Nanobody edits against a FeoA-like protein

The target was the ferrous iron transporter FeoA-like domain-containing protein from Bacillota, possibly one domain of it: MFLTKAKVGQTVNIVKIEGKEKNQKFLFSLGCFEGESITLISILGGNYIVNIKDGRYAIDESLARSIVIQV

The starting binder was a nanobody, numbered sequentially along its chain: QVQLVESGGGLVQAGGSLRLSCAASGSDGRLLYMGWYRQAPGKQRELVAAIFSLGRPSYGDFVKGRFTISRGNAKNTVYLQMNSLSVEDTAVYYCAAAFEDRSGALTEYWGQGTQVTVSS

Predicted complex (target, then binder):
């Protein structure tokens, strides 16, 4: 399932990154790799606030749909 | 104490252009994103454009390349260039920004809105 379906406050594992190459490269630069944990901190204004490794980032829905997670 | 001040709205003929600006002041936190949302009477508020601290801008589907969000030179300032306006773009346009404070708390702030009216 995509990160967009996670519950706010939930920490999940990344199964894979998919979608357009630009989206994948950007997510990779944030440390979004297969096997990493990601936390959905909040949804504000339709944007997804996430924690990955030591960083907190805002990403749009298109980027969030590129993150395949396992609950 | 964060305040968002919008400007640039007004009356314009169809086919015309407007440039909206928004500046956030009073922040002691880290900016996560700034953006523009709009609400026409009887409709839900919808995303127009957002710019993130990292990455590229996002646009609502209805924009179809007509609007461009950009950062200003001043801290926490964004512009919305609106071209090829039509009557359907008539709405109140709101600036919004999300900040993370030192404790990690997330807060979203909204401006009071600026009216854009497109006449046929």
């Amino acid at each position: 399932m995509f990160l967009t379906k996670a519950k706010v406050g939930q920490t999940v594992n990344i199964v894979k990154i998919e979608g357009k190459e630009k989206n994948q490269k950007f997510l990779f630069s944030l440390g979004c790799f297969e096997g990493e944990s990601i936390t959905l901190i909040s949804i504000l204004g339709g944007n997804y606030i996430v924690n990955i490794k030591d960083g907190r980032y805002a990403i749009d829905e298109s980027l969030a749909r590129s993150i395949v997670i396992q609950v | 104490q964060v305040q968002l001040v919008e400007s640039g709205g007004g009356l314009v003929q169809a086919g015309g252009s407007l440039r909206l600006s928004c500046a956030a002041s009073g922040s002691d936190g880290r900016l996560l994103y700034m953006g523009w949302y709009r609400q026409a009477p009887g409709k839900q508020r919808e995303l127009v454009a957002a710019i993130f601290s990292l990455g590229r801008p996002s646009y609502g589907d209805f924009v179809k390349g007509r609007f461009t969000i950009s950062r200003g030179n001043a801290k926490n300032t964004v512009y919305l260039q609106m071209n090829s306006l039509s009557v359907e773009d008539t709405a109140v346009y709101y600036c919004a920004a999300a900040f993370e404070d030192r404790s990690g708390a997330l807060t979203e702030y909204w401006g009071q809105g600026t009216q854009v009216t497109v006449s046929s």

All structures and effects on binding described here were predicted by computation, and none was measured in a laboratory.

Trial 1 made the edit E108W in CDR3, where the glutamate lay against target L44 and hydrogen bonded to the backbone of target G45. The modelled interface deteriorated sharply. The variant could not be placed reliably on the target, perhaps because this site did not suit a bulky ring in place of a flexible polar chain.

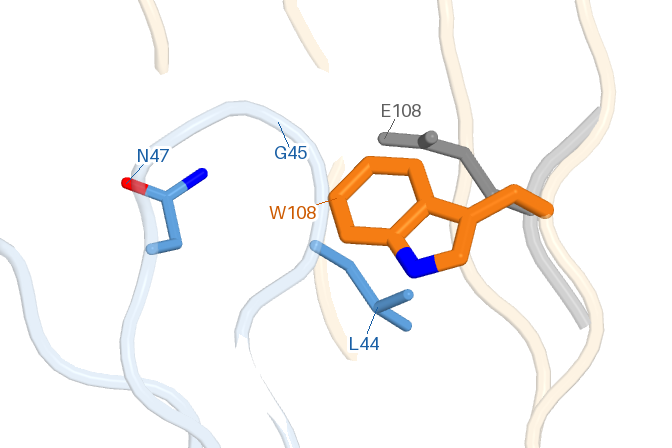
E108W laid onto the earlier design's pose, with the old side chain in gray, the new one in orange and target L44, G45 and N47 in blue. The close-ups each come from a single predicted structure, whose polar contacts are dashed; a bond that most other predictions lack is treated as absent in the text.

Trial 2 tested F52L in CDR2, replacing a ring that touched target N47, A58, I59 and D60. The modelled interface improved, and the edit was kept. Leucine retained all but N47, while binder S53 gained contact with target Y57 and a backbone-to-backbone hydrogen bond with target A58. Binder Y33 also reached target A58, though binder L54 left target Y57. The smaller side chain probably let the two backbones draw closer.

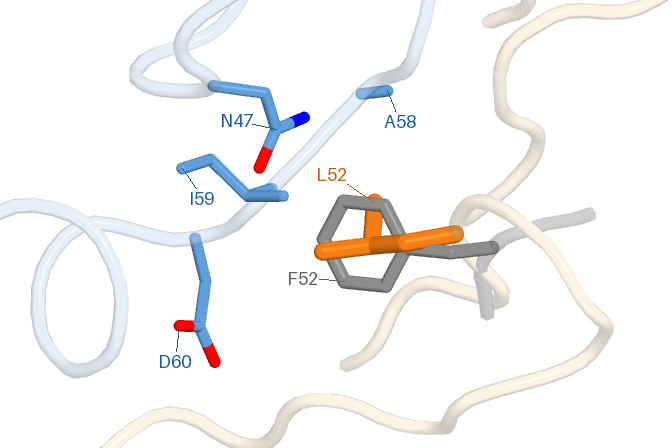
F52L beside target N47, A58, I59 and D60.

Trial 3 combined Y33L+L106V. In CDR1, Y33 had hydrogen bonded to the target backbone at L44 and G45 and touched target L44, N47, I49 and A58; in CDR3, L106 had touched target L44 and I49. The modelled interface improved greatly, and both edits were carried forward. L33 rested on target L44 and A58, and V106 on target I41 and I49. Binder L32 shifted from target I49 to target R56, and binder Y37 traded hydrogen bonds with target G45 and N47 for packing and a backbone bond at target L44. Compact aliphatic side chains may have fitted this hydrophobic strand surface better, though neither edit was tested alone.

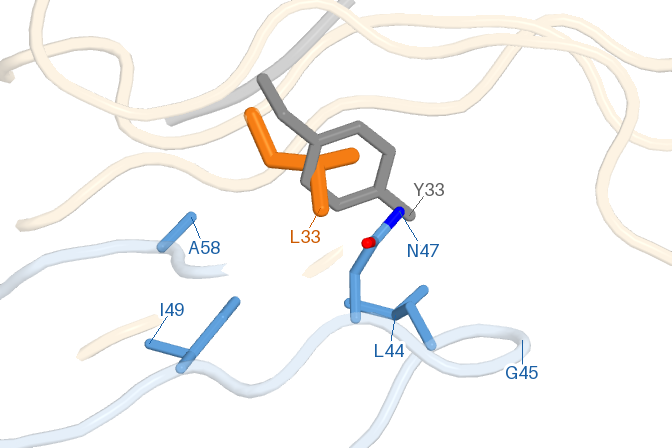
Y33L among target L44, G45, N47, I49 and A58.

In trial 4, L32M+L54V replaced leucines that touched target R56 and F26, respectively. The result was a large deterioration of the modelled interface. M32 reached target I49, R56 and Y57, and V54 met target F26 and Y57, but binder S53 lost its packing on target Y57 and its backbone pairing with target A58. Binder L33 also left A58. The added contacts may have come at the cost of the close CDR2 fit, and either edit could have been responsible.

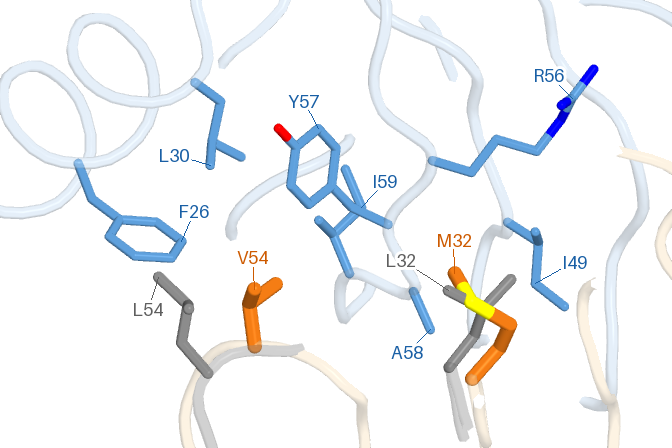
L32M+L54V with target F26, I49, R56, Y57 and A58.

Trial 5 introduced R56S in the binder's CDR2, where the arginine leaned on target F26. The modelled interface deteriorated. Serine found no lasting contact, and binder S53 again lost its contact with target Y57 and its backbone pairing with target A58. The long arginine side chain may have steadied the loop against the target helix.

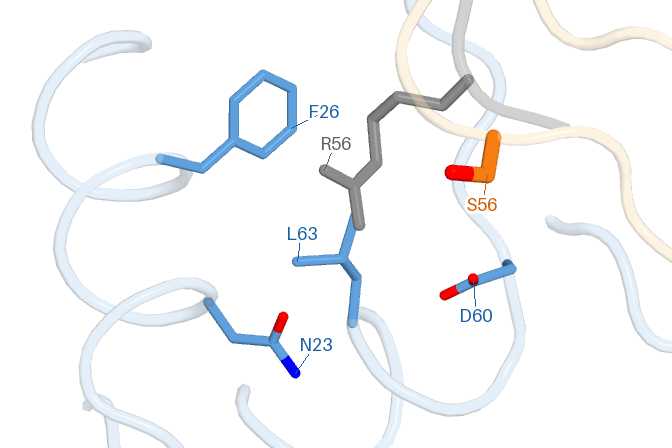
Binder R56S near target N23, F26, D60 and L63.

Trial 6 paired L54F+S58D in CDR2, where L54 touched target F26 and S58 hydrogen bonded to target N47. The modelled interface improved, making this the best design so far. F54 spread across target F26, L30 and Y57, while D58 kept the bond to N47 and touched target D60 despite their like charges. Binder L33, Y37 and L47 gained contacts with target N47 and gave up some with target L44 and G45. Fuller coverage of the hydrophobic patch by the phenyl ring was a plausible reason, but the two edits were not separated.

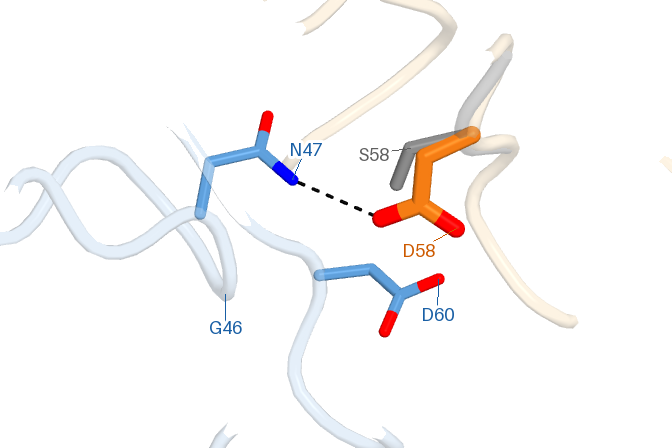
S58D next to target G46, N47 and D60.

Trial 7 restored two starting residues with L33Y+D58S. L33 had touched target N47 and A58, and D58 had contacted target N47 and D60. Against the best design so far, the modelled interface deteriorated markedly. Y33 lay on target L44, I49 and A58, S58 only grazed N47 and D60, and binder L47 and V106 lost contact with target N47 and R56, respectively. A looser fit around N47 might have followed from either edit.

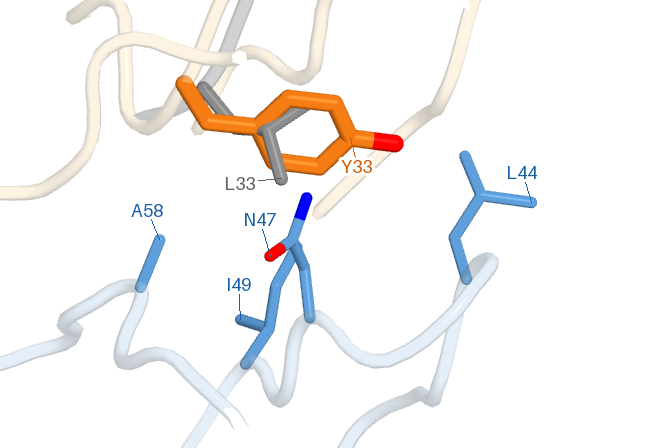
L33Y with target L44, N47, I49 and A58.

Trial 8 tried S53T+A105G. Binder S53 touched target Y57 and hydrogen bonded to the backbone of target A58, whereas A105 in CDR3 had no regular partner. The modelled interface was essentially unchanged, and the edits were not kept. Threonine reproduced the serine's contacts, presumably because it also offers a small hydroxyl-bearing side chain, and G105 remained without a partner.

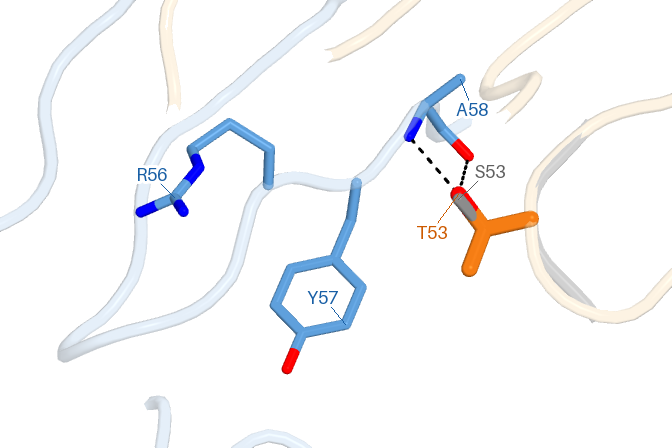
S53T alongside target R56, Y57 and A58.

In trial 9, F54T+E100D changed the ring covering target F26, L30 and Y57 and the CDR3 glutamate that formed a salt bridge with target R56. The modelled interface deteriorated. D100 preserved the salt bridge, while T54 kept only F26 of the patch and added a hydrogen bond to the backbone of target A58. Binder S53 lost its Y57 contact and backbone pairing with the target, and binder R56 left target F26. This suggested that losing the ring mattered more, although the shorter acid could have contributed.

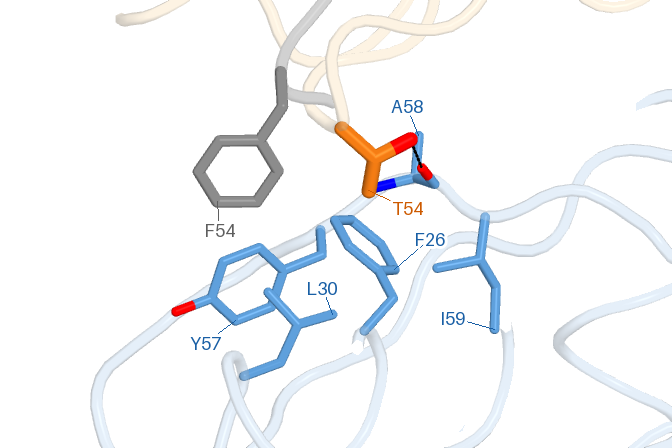
F54T facing target F26, L30, Y57, A58 and I59.

Trial 10 made the edit E108A, at a glutamate that by then hydrogen bonded to target S42 and touched target L44. Here the modelled interface deteriorated. Alanine still touched L44 but could not bond to S42, which made the missing polar contact the likely cause.

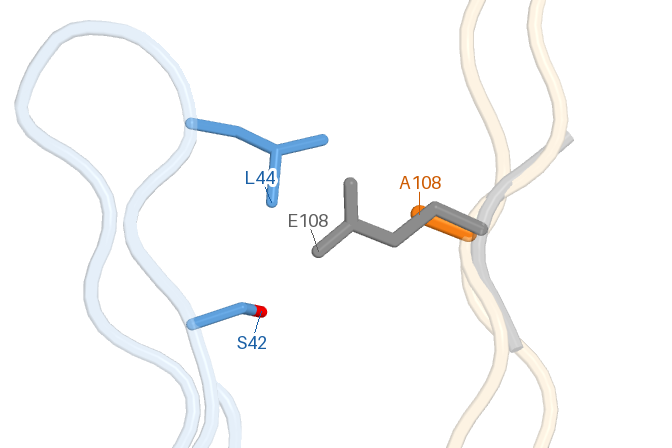
E108A beside target S42 and L44.

Trial 11 tested L32D in CDR1, where the leucine rested against target R56. A steep deterioration of the modelled interface followed, and no dependable binding arrangement emerged. Although an acid beside an arginine might look attractive, the site probably needed nonpolar surface against the arginine's stem.

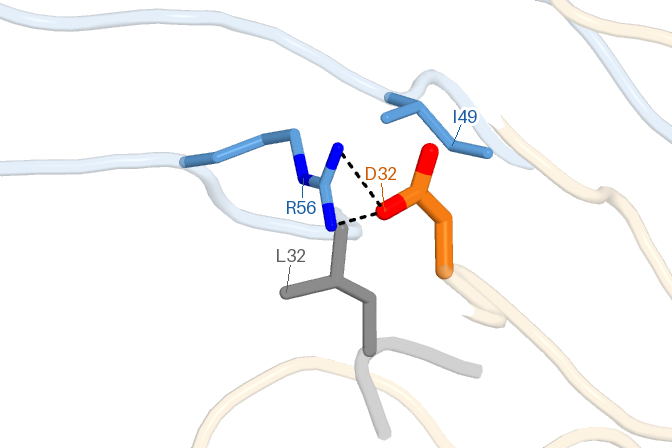
L32D near target I49 and R56.

Trial 12 introduced F54W+E108Y. F54 had covered target F26, L30 and Y57, and E108 had contacted target S42 and L44. The modelled interface deteriorated severely, leaving the binder's position too uncertain for contacts to be read. The result echoed the earlier aromatic edit at binder position 108, so it did not establish whether position 54 could accept tryptophan.

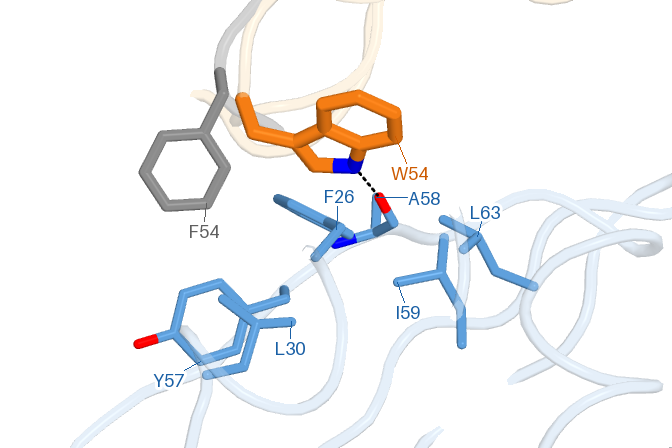
F54W with target F26, L30, Y57 and L63.

Trial 13 combined A50H+D58N in CDR2. A50 only brushed target N47, while D58 hydrogen bonded to it and lay against target D60. The modelled interface deteriorated greatly, and the complex had no trustworthy geometry. Histidine may have crowded target N47, but there were no contacts to confirm this or to separate the edits.

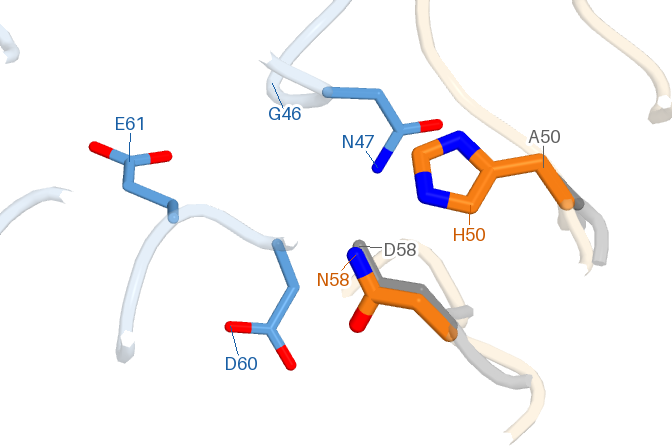
A50H+D58N laid onto the earlier design's pose, with target G46, N47, D60 and E61.

In trial 14, R56Y+D58S replaced the binder arginine on target F26 and the aspartate beside target N47 and D60. With this pair the modelled interface deteriorated. Y56 touched and hydrogen bonded to target D60 instead of resting on F26. S58 still bonded to target N47, but binder L33, Y37 and L47 all lost their contacts there, the latter two turning to target L44 and G45. The new contacts apparently did not make up for those given up at F26 and N47.

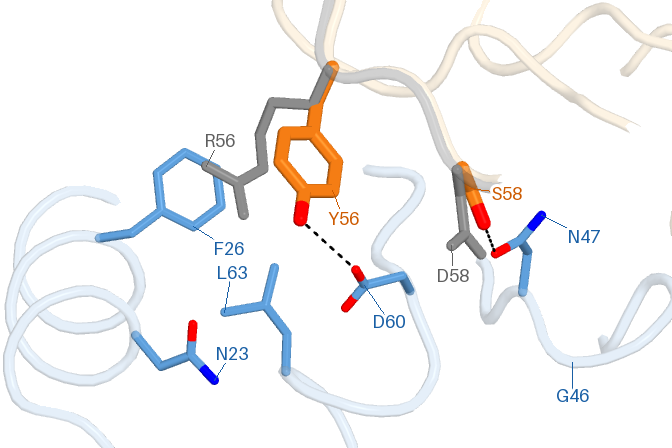
R56Y+D58S among target N23, F26, N47 and D60.

Trial 15 made the edit A105R, at a CDR3 position with no persistent target contact. The modelled interface stayed about the same, and the edit was not carried forward. Arginine found no steady partner either, which, together with the earlier glycine, suggested a tolerant position outside the interface.

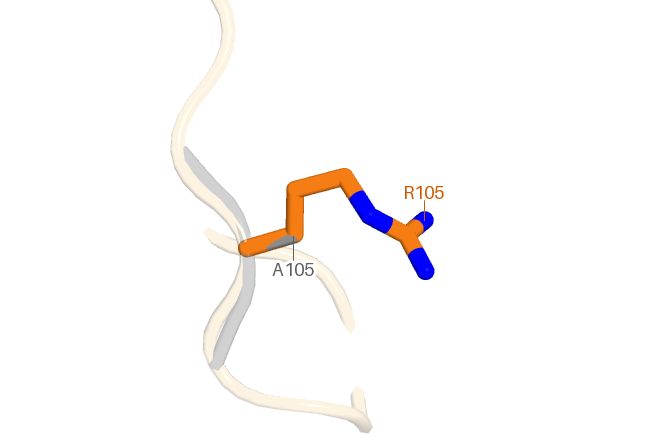
A105R, with no target residue close enough to be drawn.

Trial 16 tried L52I+D58Q. In the best design so far, L52 touched target N47, A58, I59 and D60, and D58 shared the contacts with N47 and D60. The modelled interface deteriorated sharply, and the binder could not be positioned with confidence. Isoleucine's branch near the backbone or glutamine's extra length may have disturbed CDR2, but no contacts were available to explain the result.

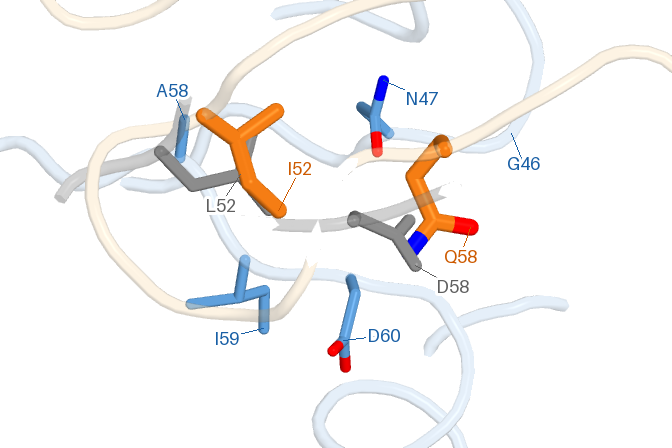
L52I+D58Q beside target G46, N47, A58, I59 and D60.

Trial 17 applied L52D+D58A to the same leucine on target N47, A58, I59 and D60 and the same aspartate on target N47 and D60. The modelled interface deteriorated by a wide margin. D52 touched only target A58, and the new alanine scarcely reached target D60. Binder R56 gained a salt bridge with D60, but binder Y37 and L47 lost their contacts with target N47, and binder S53 left target Y57. Putting a charge into a closely packed site was probably costly, as may have been the loss of the aspartate's hydrogen bond.

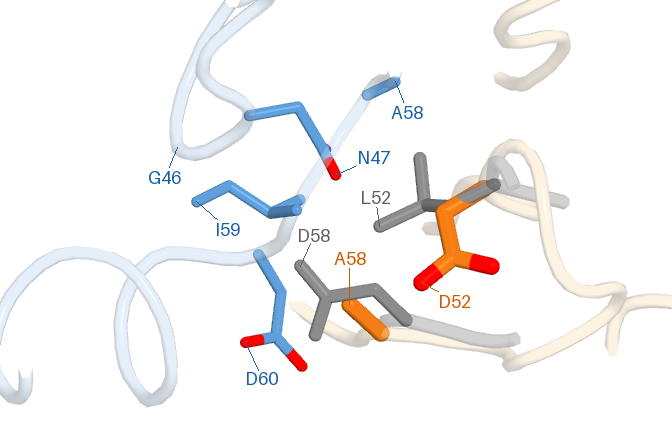
L52D+D58A with target G46, N47, A58, I59 and D60.

The best design overall came from trial 6 and carried Y33L+F52L+L54F+S58D+L106V. Its modelled interface was confidently predicted and greatly improved over the start. Its sequence was: QVQLVESGGGLVQAGGSLRLSCAASGSDGRLLLMGWYRQAPGKQRELVAAILSFGRPDYGDFVKGRFTISRGNAKNTVYLQMNSLSVEDTAVYYCAAAFEDRSGAVTEYWGQGTQVTVSS

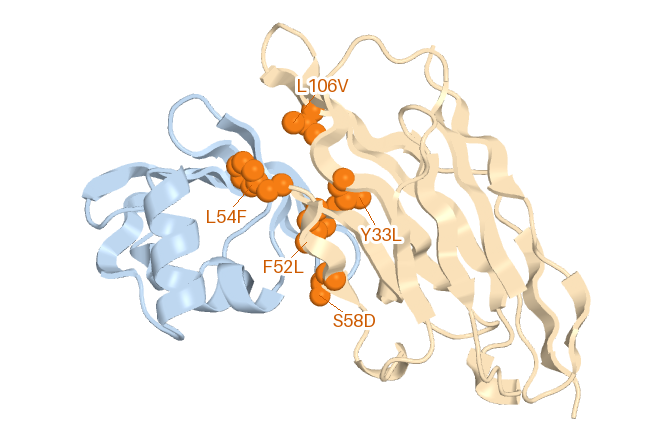
The whole final complex, with the target in pale blue, the binder in pale orange and the side chains that differ from the start as orange spheres.

Against this target, the predictions favored aliphatic side chains over the strands: binder L32 on target R56, L33 on target N47 and A58, L52 on target N47 and A58 to D60, and V106 on target I41 and I49. They favored binder F54 over target F26, L30 and Y57, with binder R56 also on F26, and serine or threonine at binder position 53, paired with the backbone of target A58. The preferred polar contacts joined binder E100 to target R56, E108 to target S42, and Y37 and D58 to target N47, although position 58 was never edited alone. Binder position 105 tolerated change.

The predictions disfavored an acid at binder position 32, serine at 56, and alanine or an aromatic ring at 108. On the weaker evidence of paired edits, they also disfavored tyrosine at 33, histidine at 50, isoleucine or aspartate at 52, and small side chains at 54. Contacts gained elsewhere did not compensate in variants that lost the CDR2 backbone pairing with the target.